The site on this cyanobacterial (Cyanophyceae) arrestin-like N-terminal domain-containing protein posed a problem of mixed chemistry. Much of it lay in loops, where nonpolar side chains sat among charged residues and exposed backbone groups, so a binder had to cover a greasy surface without leaving polar atoms unpaired. All structures and outcomes here came from computation, not from experiment.

Target sequence: MIRFYFDADVDSLEVSSDLTGSCTWIPDGKNKENSLTLTIGWRTEGRGSIDSEIIYETELIQSETTYFKCKIPVAGPISYDGKLLRIIWEIVVSRRKWLGKDTLKTQIVRVIPQQKR

Starting minibinder, 89 residues: DDDDKSYRFEIEYYNKNGKEAWLDFDQYVKKDDDDDYETYLDIGAYFIDDDDETEVEKYEIDLTDDEDNDKVIDDKIDELVDIFEKELD

Each mutant was made from, and compared with, the best design so far, called the incumbent. Residues belong to the binder unless assigned to the target.

## Mutant 1

The edits were Tyr13 to His, Gln27 to Leu, Asp32 to Asn and Glu38 to Gln. Gln27, in strand 2, had rested on target Pro77 and Ile78, hydrogen-bonding to the latter's backbone. Glu38 had formed a salt bridge with target Lys116, while Tyr13 and Asp32 made only marginal contact.

The ranking hardly moved, and the starting design stayed. Leu27 preserved the packing, but the hydrogen bond and the Glu38 bridge disappeared. Neither seemed essential, although a new bridge from Asp65 to target Lys116 may have compensated.

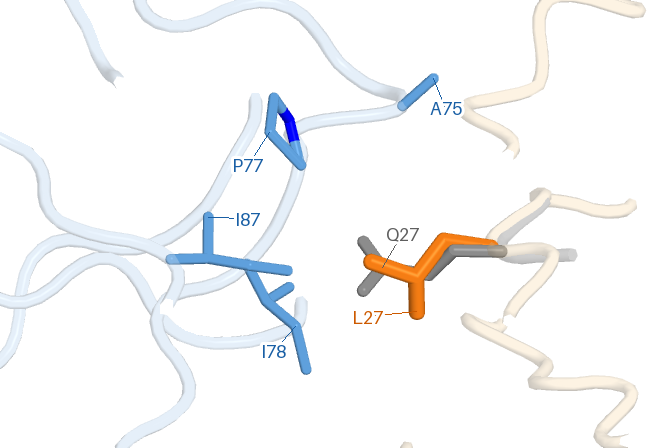
Gln27 to Leu beside target Ala75, Pro77, Ile78 and Ile87, with the old side chain gray, the new one orange and target residues blue. Only one of the repeated predictions is pictured each time, with dashes for its possible hydrogen bonds; only those that persist from model to model count as bonds in the text.

## Mutant 2

Ile11, which lay against target Leu84 and Leu85 from strand 1, was changed to Ala. Glu20, in strand 2 and without a stable target partner, became Ile.

Predicted affinity rose, and both edits were carried forward. Ala11 retained only target Leu84, but Glu12 now met target Arg47 and Gly48, and Tyr13 settled on target Leu84. A smaller side chain may have let the strand lie closer. Ile20 made no lasting contact, though its contribution could not be separated.

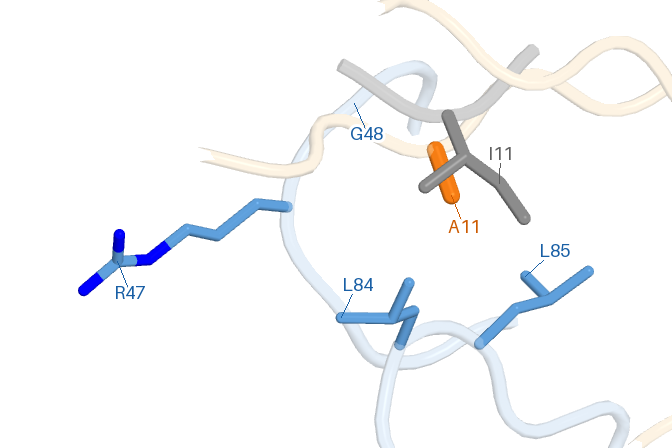
Ile11 to Ala, with target Arg47, Gly48, Leu84 and Leu85.

## Mutant 3

Asp36 to Glu altered a loop residue that grazed target Gln114, and Ile77 to Val a helix residue at the edge of target Tyr80 and Leu84.

The mutant ranked level with the incumbent and was set aside. Glu36 remained peripheral and Val77 leaned on target Leu84, suggesting that both positions tolerated conservative changes.

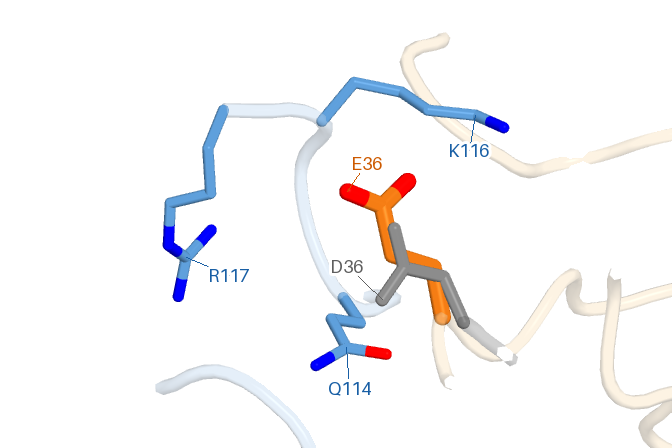
Asp36 to Glu near target Gln114, Lys116 and Arg117.

## Mutant 4

Glu10 to Ile was paired with Asp36 to Glu. In strand 1, Glu10 had bonded backbone to backbone with target Ser49; Asp36 had only brushed target Gln114.

Predicted affinity held steady, so the incumbent remained. Ile10 kept the backbone bond and added packing against target Ser49. Because the bond used the main chain, it probably did not require a glutamate.

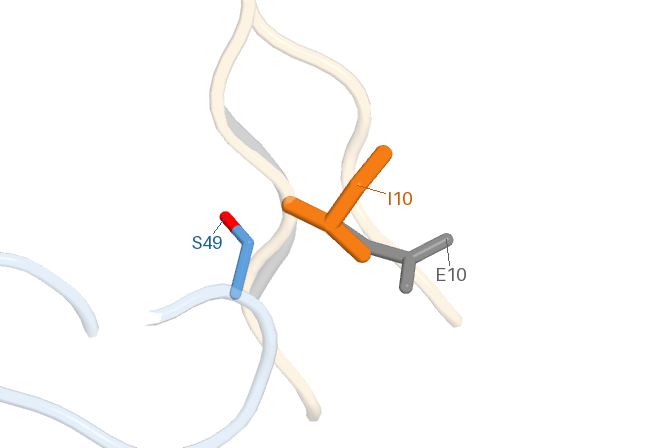
Glu10 to Ile beside target Ser49.

## Mutant 5

This mutant combined Tyr7 to Glu, Tyr14 to Asp, Asp70 to Val and Ile77 to Lys. In strand 1, Tyr7 had nestled among target Trp42, Ala75, Gly76 and Pro77, hydrogen-bonding to the glycine backbone, and Tyr14 had lain against target Arg47. In the helix, Asp70 had bonded to the backbone of target Asp81 and paired with target Arg110, while Ile77 skimmed target Tyr80 and Leu84.

It ranked far lower. No reliable bound arrangement emerged, so new contacts could not be assigned. Placing charge on a nonpolar patch and removing a salt bridge were both plausible causes.

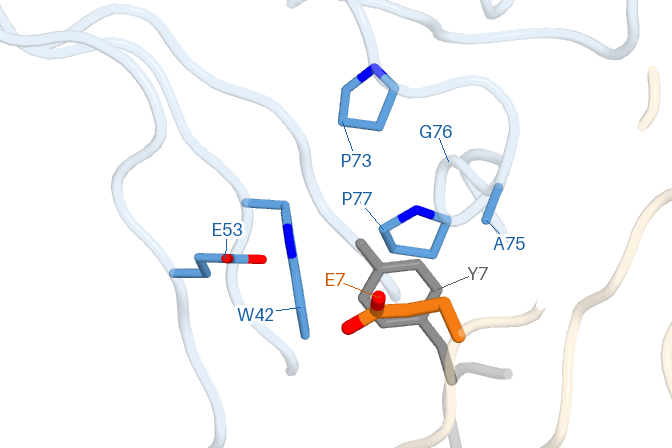
Tyr7 to Glu, with target Trp42, Ala75, Gly76 and Pro77 among the residues drawn.

## Mutant 6

The edits were Lys5 to Trp, Tyr7 to Trp, Gln27 to Phe and Leu63 to Tyr. Tyr7 and Gln27 had bonded to the backbones of target Gly76 and Ile78, respectively. The loop residues Lys5 and Leu63 had lightly touched target Ala75 and Pro113.

Predicted affinity fell sharply. Trp7 still covered target Trp42, Ala75 and Pro77, Phe27 shifted to target Ile87, and both hydrogen bonds vanished. Trp5 and Tyr63 added packing, but the larger rings together may have spoiled a close fit.

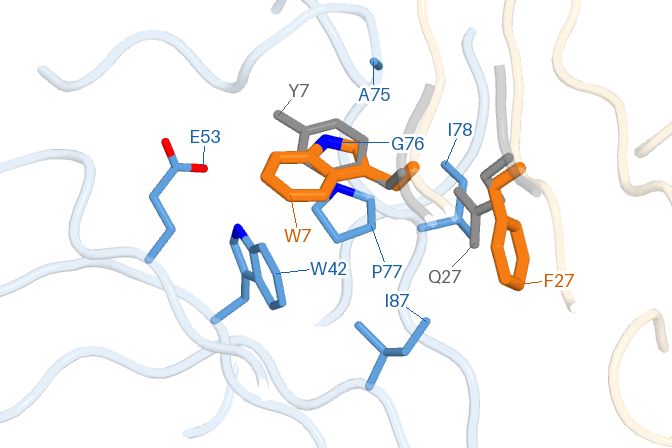
Tyr7 to Trp and Gln27 to Phe near target Trp42, Gly76, Pro77, Ile78 and Ile87.

## Mutant 7

Tyr7 to Ala came with Glu12 to Met, Leu23 to Glu and Tyr37 to Trp. Tyr7 had occupied the patch beside target Trp42, Glu12 had contacted target Arg47 and Gly48, and Leu23 had grazed target Leu84. Tyr37, in strand 3, had met target Val74 and Gln114.

The result ranked well below the incumbent. Ala7 reached only target Pro77, and Glu10 lost its backbone pairing with target Ser49, whereas Met12 and Trp37 kept their main-chain bonds. Removing the Tyr7 ring may have loosened strand 1, although the edit was not tested alone.

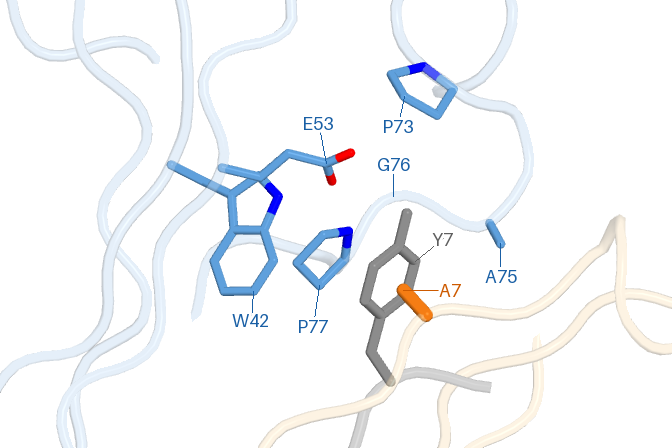
Tyr7 to Ala, facing target Trp42, Ala75, Gly76 and Pro77.

## Mutant 8

Two loop residues changed, Asp4 to Trp and Asp36 to Asn. The first had no regular target partner, and the second just reached target Gln114.

The ranking was essentially unchanged, and neither edit was kept. Trp4 found no partner and Asn36 stayed marginal. New contacts from Asp74 and Asp78 to target Lys83 brought no evident benefit.

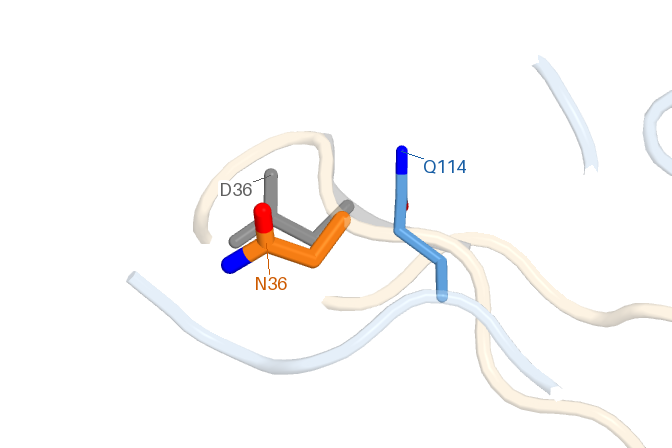
Asp36 to Asn near target Gln114.

## Mutant 9

Ala11 to Trp was joined by Glu38 to Asp, Asp65 to Glu and Ile77 to Met. Ala11 had sat on target Leu84, which Ile77 brushed. Glu38 had formed a salt bridge with target Lys116, with Asp65 nearby.

A large fall in predicted affinity followed. Trp11 spread over target Arg47, Leu84 and Leu85, and Asp38 kept the bridge, but Glu10 and Glu12 lost their backbone pairing with target Ser49 and Arg47. The bulky indole probably wedged strand 1 away, though the other edits may have contributed.

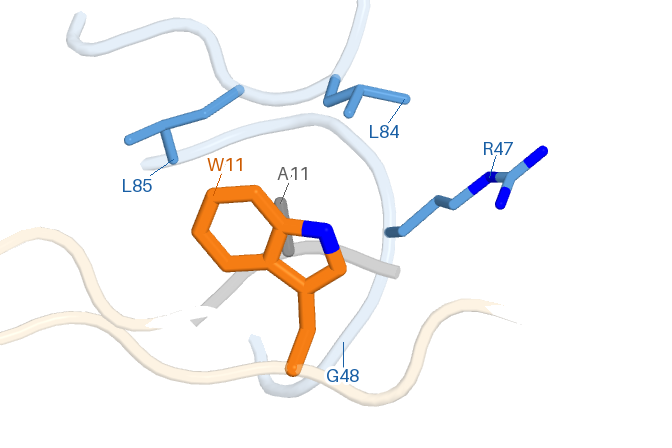
Ala11 to Trp among target Arg47, Gly48, Leu84 and Leu85.

## Mutant 10

The edits were Asp4 to Ile and Phe9 to Glu. Asp4 had been free of steady contact, whereas Phe9, in strand 1, had pressed against target Trp42, Thr44, Pro77, Leu85 and Ile87.

The mutant ranked about even with the incumbent, which stayed. Glu9 hydrogen-bonded to target Ser49 but lay near the like-charged target Asp51. Tyr7 shifted toward target Ile87, losing its hydrogen bond, and Ser6 bonded to the backbone of target Ala75. This rearrangement may have compensated, but the contacts did not fully explain the tolerance.

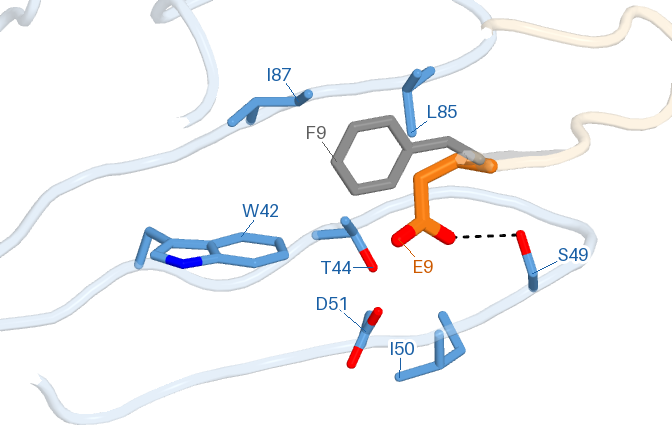
Phe9 to Glu, with target Trp42, Thr44, Ser49, Asp51, Leu85 and Ile87.

## Mutant 11

Glu12 to Arg and Ile73 to Arg were made together. Glu12 had paired with the backbone of target Arg47 and touched target Gly48; Ile73, in the helix, had rested on target Tyr80.

Predicted affinity fell steeply. Arg73 bonded to the backbones of target Ile78 and Ser79 but approached target Arg110, and Arg12 stayed against target Arg47. Bonds from Glu10 to target Ser49 and from Asp70 to target Asp81 were lost. Positive charge beside the target's arginines was a likely cause.

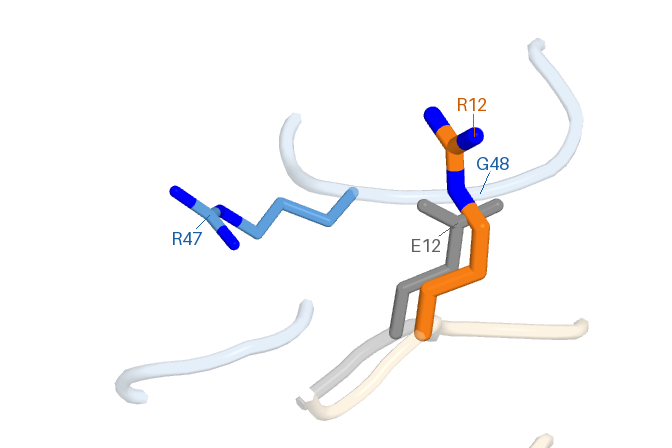
Glu12 to Arg beside target Arg47 and Gly48.

## Mutant 12

Glu12 to Thr accompanied Tyr37 to Gln. Glu12 had lain along target Arg47 and Gly48, and Tyr37 had covered target Val74 while its backbone bonded to target Gln114.

This pair ranked lower. Both positions kept their main-chain bonds, and Gln37 still met target Val74. However, Thr12 no longer packed against the target loop and Glu10 lost part of its bonding to target Ser49, suggesting a less snug strand 1.

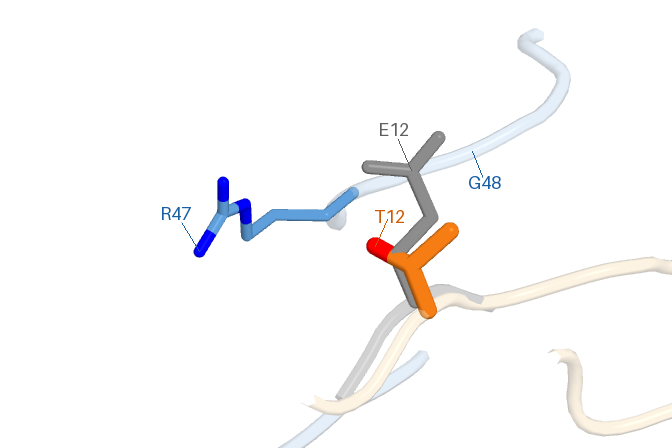
Glu12 to Thr, with target Arg47 and Gly48.

## Mutant 13

The edits were Glu10 to Ile, Asp36 to His, Thr54 to Val and Leu88 to Val. Glu10 had paired with the backbone of target Ser49, and Asp36 had skimmed target Gln114. Thr54, in strand 4, and Leu88, in the helix, had no lasting target contacts.

The mutant ranked higher and became the incumbent with all four edits. His36 lay against target Gln114 and Lys116 and bonded to the glutamine's backbone, while Asp1 engaged target Pro73 and Val74. Ile10 kept its pairing, and both valines stayed off the interface. Since Ile10 had brought no gain in mutant 4, His36 was a plausible contributor, but it was not isolated.

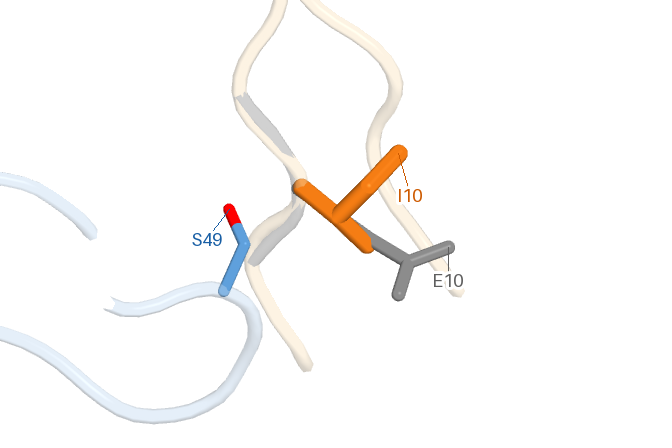
Glu10 to Ile, shown with target Ser49.

## Mutant 14

Phe9 to Glu returned, now with Phe25 to Met. Phe9 had covered the patch around target Trp42, Leu85 and Ile87, and Phe25, in strand 2, had also touched target Leu85.

This time predicted affinity fell greatly. Glu9 merely grazed target Gly48 and Asp1 lost contacts, although Met25 still met target Leu85. Removing both rings may have stripped away too much nonpolar surface, but the incumbent had also changed since mutant 10.

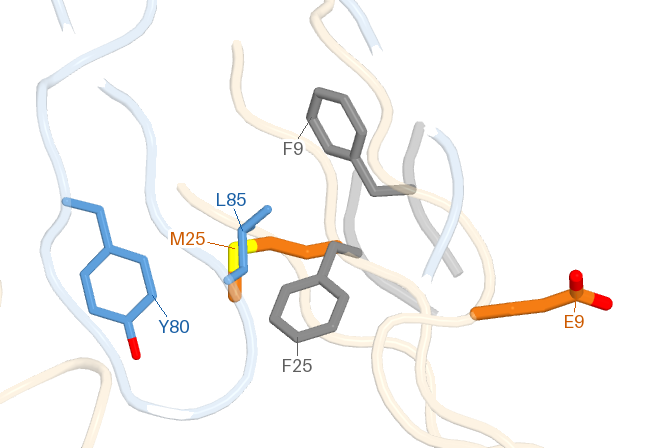
Phe9 to Glu and Phe25 to Met near target Tyr80 and Leu85, with the old binder superimposed on the new pose.

## Mutant 15

Tyr14, which lay against target Arg47, was changed to Glu, and Asp26, a strand 2 residue without a target partner, to Asn.

No clear difference in rank resulted, and the incumbent stood. Glu14 formed a salt bridge with target Arg47, so charge pairing apparently substituted for aromatic packing.

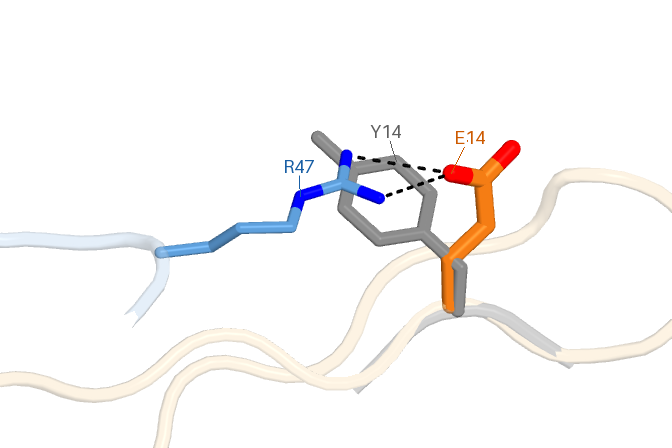
Tyr14 to Glu beside target Arg47.

## Mutant 16

This mutant carried Asp1 to Met, Gln27 to Leu, Thr64 to Phe and Ile73 to Tyr. Asp1 had contacted target Lys71, Pro73 and Val74, bonding to the valine backbone. Gln27 had bonded to target Ile78, the backbone of loop residue Thr64 to target Gln115, and Ile73 had leaned on target Tyr80.

It ranked much lower. Met1 left the target, and the hydrogen bonds at positions 1, 27 and 64 disappeared, while Tyr73 still met target Tyr80. Leu27 had been tolerated in mutant 1, which pointed toward the other edits or their combined effect.

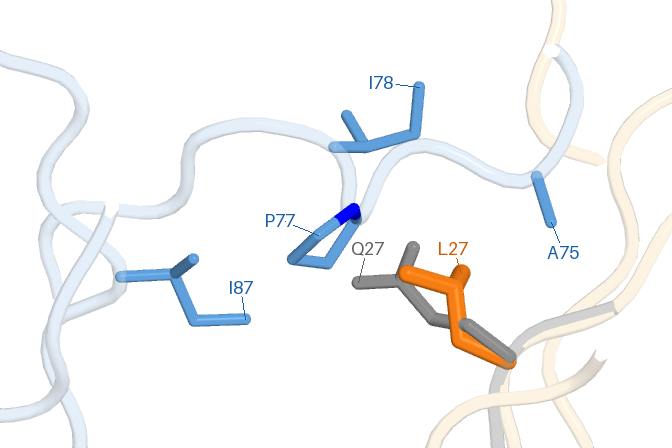
Gln27 to Leu among target Ala75, Pro77, Ile78 and Ile87.

## Mutant 17

The edits were Asp1 to Glu, Ala11 to Val, Asp32 to Gly and Asn69 to His. Asp1 had held target Lys71, Pro73 and Val74, and Ala11 had touched target Leu84. Loop residue Asp32 had formed a salt bridge with target Lys116, and helix residue Asn69 had brushed target Pro113.

Predicted affinity fell. Glu1 scarcely reached the target, Val11 moved to target Leu85, and the Asp32 bridge disappeared, as did hydrogen bonds from His36 and Thr64. Gains that included His69 contacts with target Ile78, Ser79 and Ile112 seemingly failed to offset these losses.

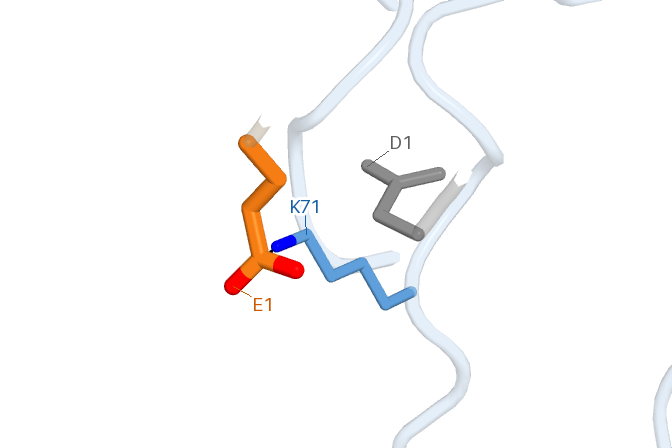
Asp1 to Glu near target Lys71, with the old binder overlaid on the new pose.

## Mutant 18

Asp51 to Gly, in a loop, and Asp62 to Asn, in strand 4, replaced residues with no persistent target contact.

The mutant ranked alongside the incumbent and was not adopted. Neither new residue engaged the target, which probably explained the indifference.

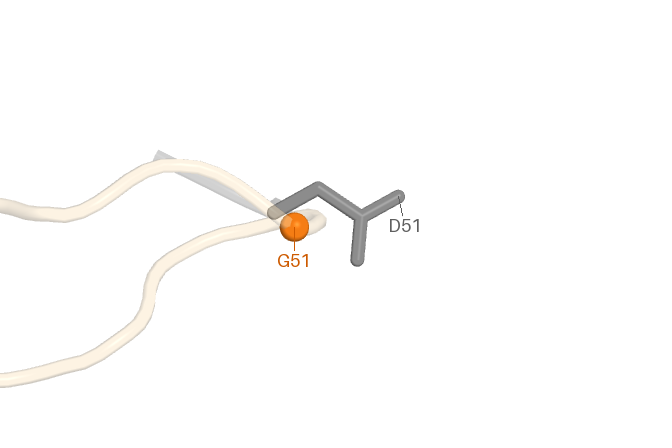
Asp51 to Gly, with no target residue near enough to draw.

## The final design

Mutant 13 was the best overall, ranking above the start with a confidently predicted interface. It carried Glu10 to Ile, Ala in place of Ile11, Glu20 to Ile, Asp36 to His, Thr54 to Val and Leu88 to Val.

Final sequence: DDDDKSYRFIAEYYNKNGKIAWLDFDQYVKKDDDDHYETYLDIGAYFIDDDDEVEVEKYEIDLTDDEDNDKVIDDKIDELVDIFEKEVD

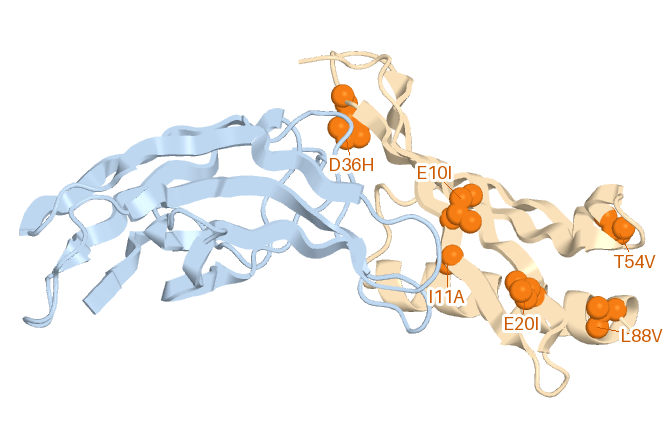
The final complex, with the target pale blue, the binder pale orange and side chains that differ from the start shown as orange spheres.

The predictions favored a binder whose first strand paired with the backbones of target Ser49 and Arg47 through positions 10 and 12. Position 10 accepted Glu or Ile, position 11 did best with a small Ala, and position 12 with Glu. Position 14 could meet target Arg47 with either a ring or an acid. Tyr7, Phe9 and Phe25 covered the nonpolar surface around target Trp42, Pro77 and Leu85. Every mutant that replaced Tyr7 ranked far lower, whereas Phe9 was dispensable in one setting.

Around this core, the favored design placed Gln27 on target Pro77 and Ile78, the aliphatic Ile73 on target Tyr80, and the acidic Asp70 by target Arg110. Asp1 and Tyr37 met target Val74, and Asp32 and His36 engaged the target's C-terminal tail.

Because edits always came in groups, these preferences remained inferences. The predictions argued against enlarging position 11, replacing Tyr7, removing Phe9 and Phe25 together, or putting positive charge near target Arg47 and Arg110. Extra packing was not favored when it came at the cost of strand 1's backbone pairing.